A nanobody against the hydrogenase maturation factor HypA

The starting design was a 116-residue nanobody (VHH) that sat along a beta strand of its target, the hydrogenase maturation factor HypA from Ktedonobacterales. All structures and binding outcomes here are predictions drawn from computed models of the interface, and none was measured.

Target sequence: MQGIVHTILASAQQAGAVRVTNVQLELGVSGHFTEEAVRQYFQILTEHTAIEGATLTLSWLPAAYQCLSCQRRFESTSSAATCPQCGDVALEISHQDECSIRAIDVVLPDQ

Starting binder sequence: QVQLQESGGGLVQPGGSLRLSCAASGDIFSIDEAGWYRQSPGKQRELVATINRDDITLHVYSVKGRFTISRENAKNAWYLQMNSLKPEDTGVYYCHAALSGGGSSWGQGTQVTVSS

The predicted pose of the binder on its target:
């Protein structure tokens, strides 16, 4: 989270911005982060920065799974995925635990 | 050297849409950041949106939710989708490339006019 905040501030500074109003993050489902924990860390790390008070929008990146019974592969944003064909248990076959910046919105001087 | 050519400007009614395109040629691998600027009559050129090598987009708040920058690497092109256009959006729109060695490349500009 700290590295992401640094990158946002650097991008805003390079654009000449005085404030960041919106941040969109993409989160991997395999990272086991709750939305509440991410928002709390973001608020703490952005305090007294140009990002403070920005609206945070979170999106979840799916992981790939394979059904134990019918061998179908599928993607899901749920960490407890069940097969959409047969309802049986599926195992994660592609790990998705990254957190990345998708977009930021900024205010420039005289705006 | 990087050469940029805009297209897609025009006259449109308020609430309408336009899509601007920027085609890049020359030393395209030197482009670190692609962007769009605009200049309204009697005002300085101002930033609208950027997209970097990692596809991180930045938009100024005045166009949030209405304009979207995107990039198509296969065509060495980037775009500005402009929805819900307002008379205040009237101006000359320039594509811009920030280069890895420092410096910039600019297009010649395309006129966007929003009037009823």
């Amino acid at each position: 989270m700290q590295g992401i905040v640094h990158t946002i501030l650097a991008s805003a500074q390079q654009a000449g911005a005085v404030r960041v109003t919106n941040v969109q993050l993409e989160l991997g489902v395999s990272g086991h982060f709750t939305e509440e924990a991410v928002r709390q860390y973001f608020q703490i790390l952005t305090e007294h920065t140009a990002i403070e008070g920005a609206t945070l929008t979170l999106s979840w990146l799916p992981a790939a799974y394979q059904c134990l019974s019918c061998q179908r592969r599928f993607e899901s944003t749920s960490s407890a995925a069940t097969c959409p064909q047969c309802g049986d248990v599926a195992l994660e076959i592609s790990h998705q635990d990254e957190c990345s910046i998708r977009a930021i919105d900024v205010v420039l001087p005289d705006q | 050297q990087v050469q940029l050519q805009e297209s897609g400007g025009g006259l449109v009614q308020p609430g309408g849409s336009l899509r601007l395109s920027c085609a890049a040629s020359g030393d395209i691998f030197s482009i670190d950041e692609a962007g769009w600027y605009r200049q309204s009559p009697g005002k300085q050129r101002e930033l609208v949106a950027t997209i970097n090598r990692d596809d991180i987009t930045l938009h100024v708040y005045s166009v949030k939710g209405r304009f979207t920058i995107s990039r198509e690497n296969a065509k060495n092109a980037w775009y500005l989708q402009m929805n819900s256009l307002k008379p205040e959006d009237t101006g000359v729109y320039y594509c811009h490339a920030a280069l890895s060695g420092g410096g910039s490349s600019w297009g010649q500009g395309t006129q966007v006019t929003v009037s009823s």

Residues are numbered sequentially along each chain, not by an antibody scheme. The binder paired with the target as one strand pairs with another in a sheet. Backbone hydrogen bonds joined binder T57 to target R102 and I104, binder H59 to target I104 and V106, and binder Y61 to target V106. Binder D55 also made a backbone hydrogen bond to target R102.

Side chains filled in around this pairing. In the binder's CDR2, I56 rested on target I101, and L58 lay against target A15, I104 and V106. In the adjoining framework, V60 met target L108, Y61 met target T21, and K64 reached target N22 and D105. Each new design was made from the best one so far, called the working design, and compared with it.

The first change, G102D, replaced a glycine in the binder's CDR3 that had no lasting contact with the target. The predicted effect was positive, and this became the working design. The aspartate made no steady contact either, so the contacts did not explain the gain.

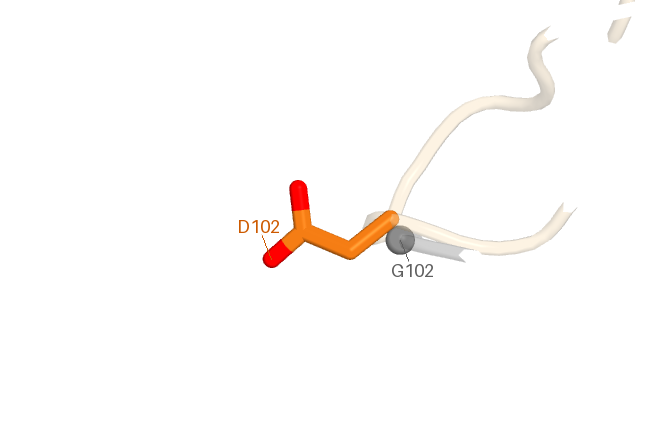
Binder change G102D, with the old side chain gray and the new one orange; target residues, blue in the close-ups, are too distant to be drawn here. Only one of the repeated predictions is pictured each time, with dashes for its possible hydrogen bonds; a bond that most other predictions lack is treated as absent in the text.

L58P put proline in place of the CDR2 leucine that touched A15 on a target helix and I104 and V106 on the target strand. Predicted affinity decreased sharply, and the binder could not be placed with confidence. Proline restricts the backbone and lacks an amide hydrogen, so it probably distorted the paired segment as well as removing leucine's packing.

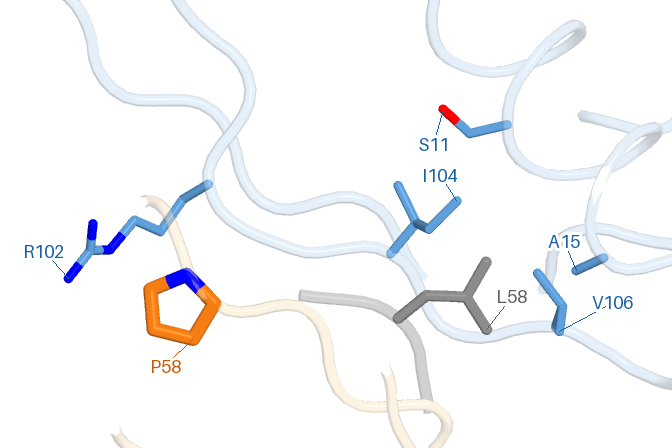
Binder change L58P, laid onto the earlier design's pose, with target S11, A15, R102, I104 and V106.

H59S altered the neighboring CDR2 histidine, whose backbone bonded to target I104 and V106. The calculation strongly disfavored it and gave no reliable arrangement of the complex. Serine can make the same backbone bonds in principle, which suggests that the histidine side chain mattered too, perhaps by holding this segment in shape.

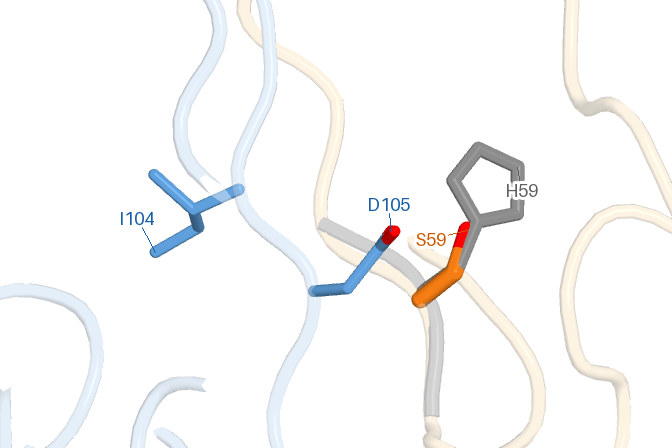
Binder change H59S beside target I104 and D105.

With L58M, methionine replaced the binder leucine lying against target A15, I104 and V106. The result was a large predicted loss, with the binder's position left uncertain. Methionine is hydrophobic and similar in volume to leucine, but unbranched and more flexible, so the site appeared to depend on shape as well as nonpolar character.

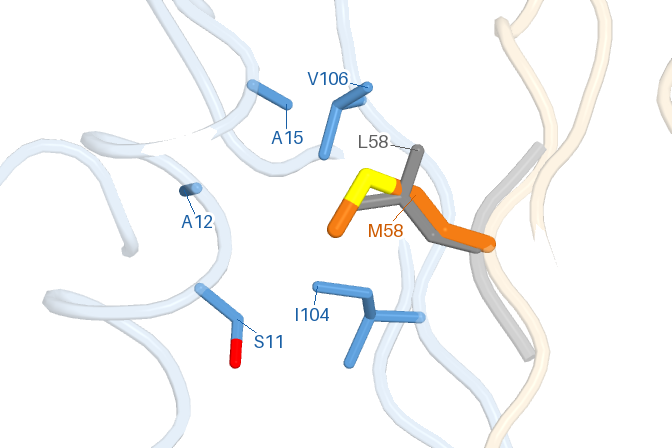
Binder change L58M among target S11, A12, A15, I104 and V106.

H59R placed arginine at the binder position that paired with the backbone of target I104 and V106. The predicted effect was strongly negative. Yet the backbone bonds remained, and the arginine both lay against target D105 and formed a salt bridge with it. These contacts did not account for the loss, and they showed that an added charge pair need not improve a design.

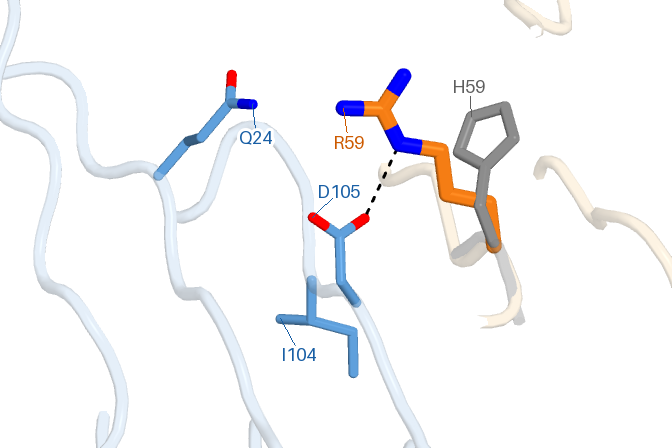
Binder change H59R with target Q24, I104 and D105.

L58V shortened the binder side chain that spanned target A15, I104 and V106. Predicted affinity decreased. Valine still touched I104 and V106 on the target strand but no longer reached A15 on the helix. The likely cost was the lost bridge between these parts of the target, which leucine was long enough to make.

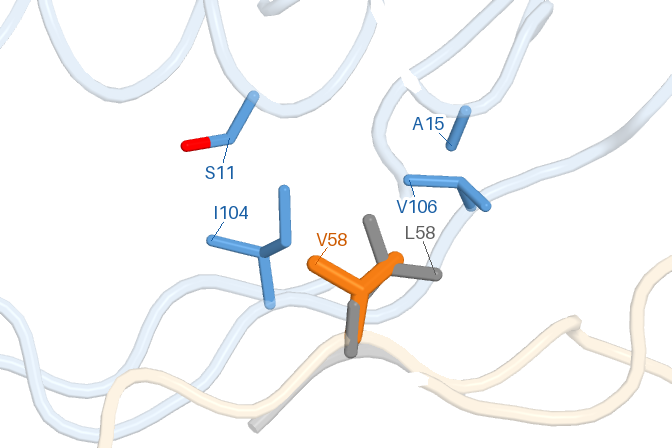
Binder change L58V with target S11, A15, I104 and V106.

In H59Q, glutamine took the place of the binder histidine bonded through its backbone to target I104 and V106. This design was heavily disfavored by the calculation, and no dependable binding position emerged. Glutamine offers roughly histidine's reach and polarity, but like serine and arginine it lacks the aromatic ring, which may have been the feature that counted.

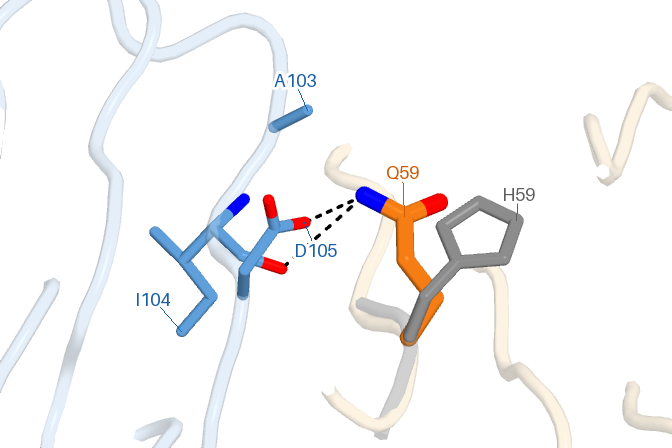
Binder change H59Q near target A103, I104 and D105.

L58F brought an aromatic ring to the binder position facing target A15, I104 and V106. A large predicted loss followed, and the model did not settle on how the chains met. Phenylalanine may have been too bulky and rigid for the space between the target's helix and strand.

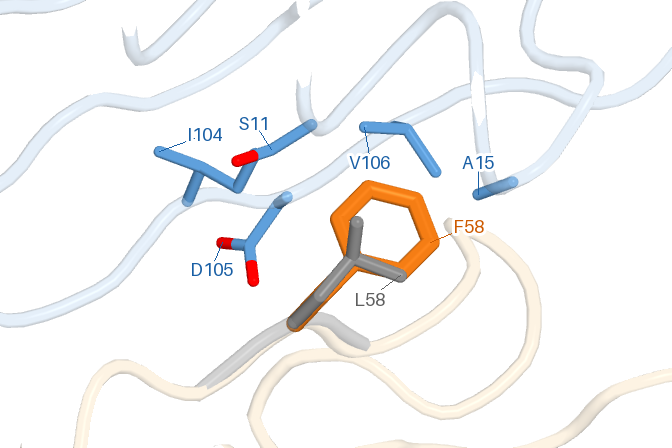
Binder change L58F, overlaid on the earlier design's pose, with target S11, A15, I104, D105 and V106.

I56D exchanged the CDR2 isoleucine resting on target I101 for aspartate. Predicted affinity decreased steeply, with no trustworthy placement of the binder. The change probably removed a hydrophobic contact and set a charged group, which is costly to take out of water, beside a nonpolar side chain.

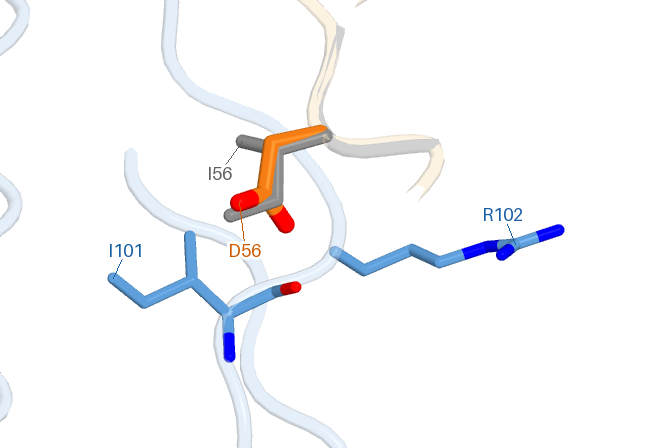
Binder change I56D, laid onto the earlier design's pose, with target I101 and R102.

D55N removed the charge from a CDR2 aspartate that, in the working design, only grazed target R102. Predicted affinity was about the same, and the change was not kept. Asparagine was just as marginally in touch with that arginine, suggesting that the opposite charges had contributed little.

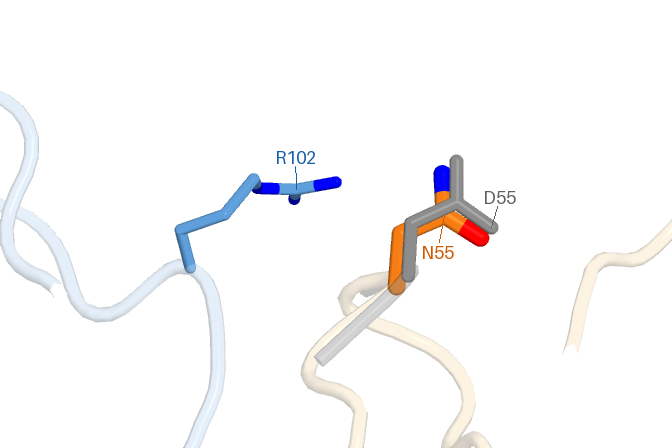
Binder change D55N next to target R102.

N52D added a negative charge at a CDR2 asparagine with no steady contact to the target. The predicted effect was negative and large, and the geometry of the complex became uncertain. No lost contact at this position explained it. One possibility is that the asparagine supported the shape of CDR2 from within the binder.

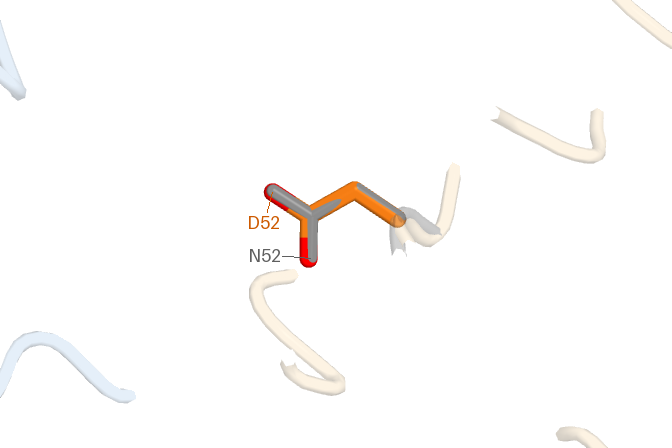
Binder change N52D, overlaid on the earlier design's pose, with no target residue near enough to draw.

T57N replaced the CDR2 threonine whose backbone paired with target R102 and I104. The calculation disfavored it by a wide margin and could not position the binder reliably. Asparagine has a short polar side chain and is generally more at home in turns than in strands, so it may have unsettled the extended backbone needed for pairing.

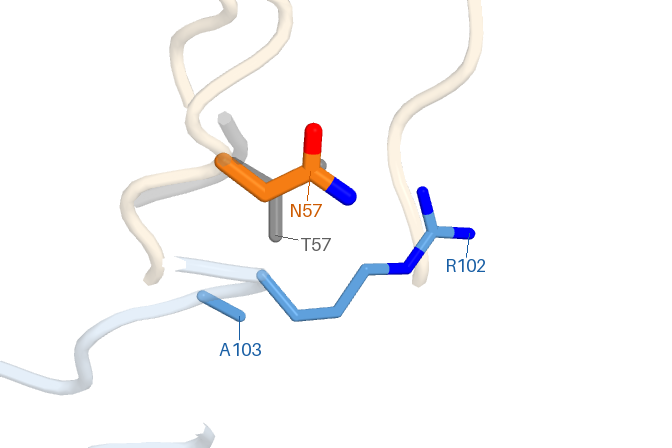
Binder change T57N with target R102 and A103.

D55A trimmed the binder aspartate that brushed target R102 down to alanine. The predicted effect was neutral, and the working design kept its aspartate. Alanine likewise made only glancing contact with the arginine. Together with D55N, this implied that neither charge nor polarity mattered much at this edge of the interface.

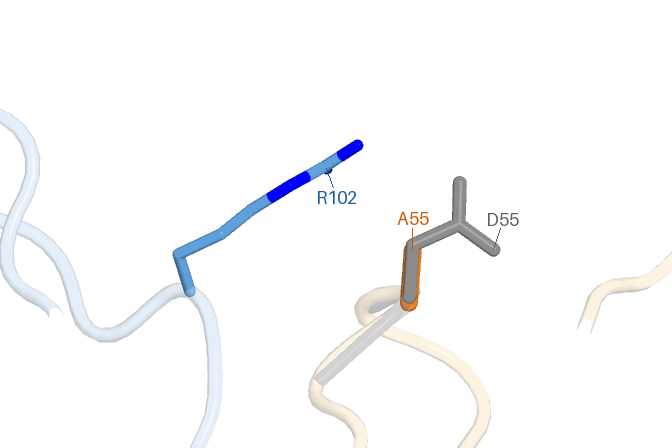
Binder change D55A beside target R102.

L58T substituted threonine for the binder leucine in contact with target A15, I104 and V106. It brought a large predicted loss and no convincing model of the complex. Threonine is about as short as valine but carries a hydroxyl, so it probably combined poor reach with polarity unsuited to this patch.

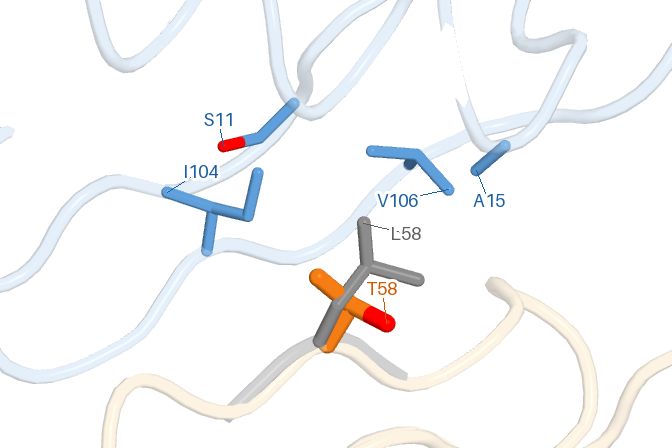
Binder change L58T, laid onto the earlier design's pose, with target S11, A15, I104 and V106.

L58E put glutamate at the same binder position, where leucine nestled against target A15, I104 and V106. Predicted affinity decreased greatly, and the binder's placement was unresolved. A carboxylate among these nonpolar side chains would likely have lost its water without gaining a partner charge.

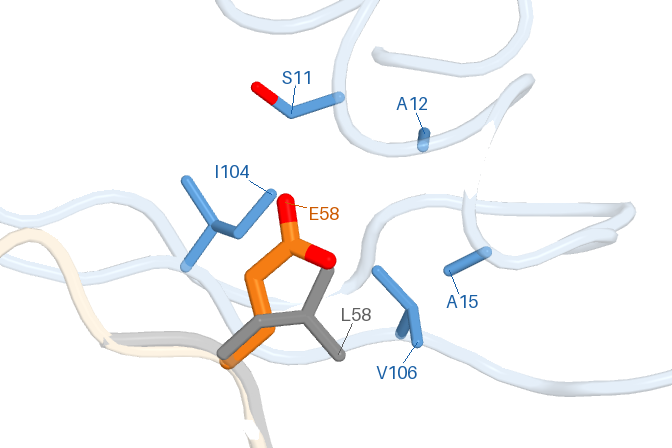
Binder change L58E, overlaid on the earlier design's pose, with target S11, A12, A15, I104 and V106.

T57Q swapped in glutamine for the binder threonine that made backbone bonds with target R102 and I104. Predicted affinity increased, and the change joined G102D in the working design. Glutamine preserved those bonds and also packed against target A103. It is a methylene longer than asparagine and more compatible with a strand, which may explain why the two amides fared so differently.

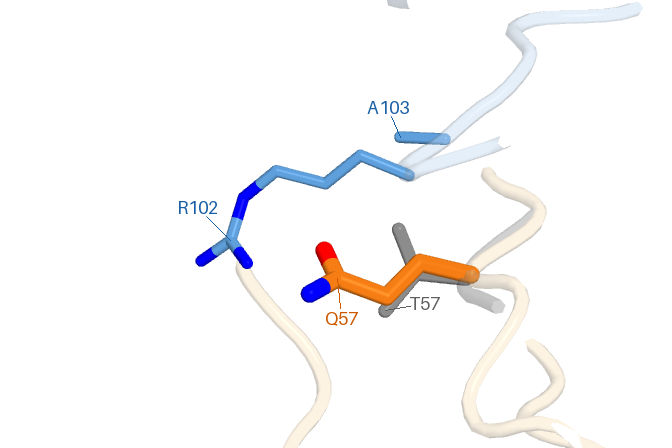
Binder change T57Q with target R102 and A103.

S104E introduced glutamate at a serine in the binder's CDR3 that had no persistent contact with the target. Predicted affinity was essentially unchanged, so the change was not carried forward. The glutamate did not engage the target steadily either, consistent with a position outside the interface.

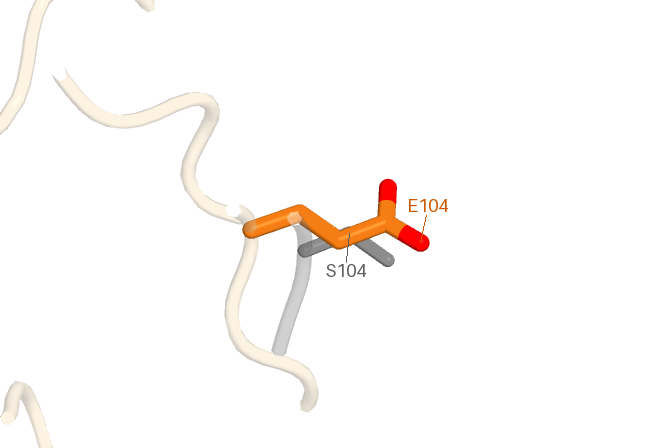
Binder change S104E, with no target residue close enough to be drawn.

The best design overall carried G102D and T57Q, and the calculation favored it strongly over the starting design.

Final binder sequence: QVQLQESGGGLVQPGGSLRLSCAASGDIFSIDEAGWYRQSPGKQRELVATINRDDIQLHVYSVKGRFTISRENAKNAWYLQMNSLKPEDTGVYYCHAALSGDGSSWGQGTQVTVSS

Its interface was predicted with moderate confidence. It retained the strand pairing and the packing around it, with binder Q57 now against target A103. In the binder's framework, E46 made a hydrogen bond to target Q111 and L47 lay against target L108, although neither contact could be assigned to a particular change.

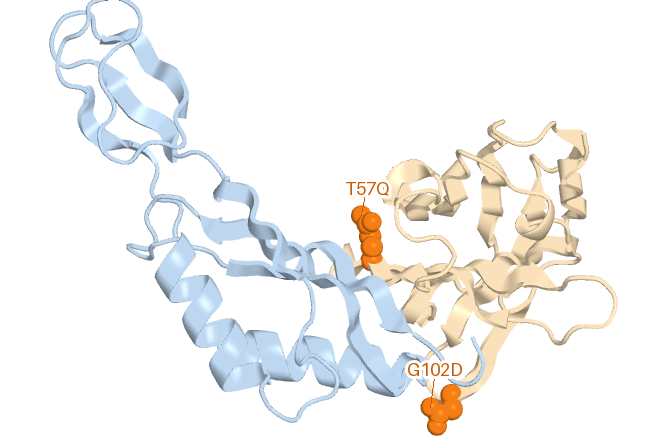
The whole final complex, with the target pale blue, the binder pale orange and the side chains that differ from the start as orange spheres.

Taken together, the predictions favored a binder that paired its backbone at positions 57, 59 and 61 with target R102, I104 and V106, and covered the nonpolar surface alongside. At binder position 58 they favored leucine, which reached from the target strand to A15 on the helix. Valine gave a predicted loss there, and proline, methionine, phenylalanine, threonine and glutamate gave large ones. They preferred histidine at binder position 59, hydrophobic isoleucine over aspartate at 56, and at 57 a glutamine able to reach target A103. Binder V60, Y61 and K64 extended the interface, but no alternatives were tried there.

The changes to avoid, according to the predictions, were those that put charge against the target's nonpolar residues, altered the shape of binder L58, or traded binder H59 away, even for a salt bridge. Asparagine at binder position 57 and aspartate at 52 were also strongly disfavored, modest as those changes looked. Binder positions 55 and 104 tolerated the replacements tried, and aspartate was favored over glycine at binder position 102 for reasons the contacts did not reveal.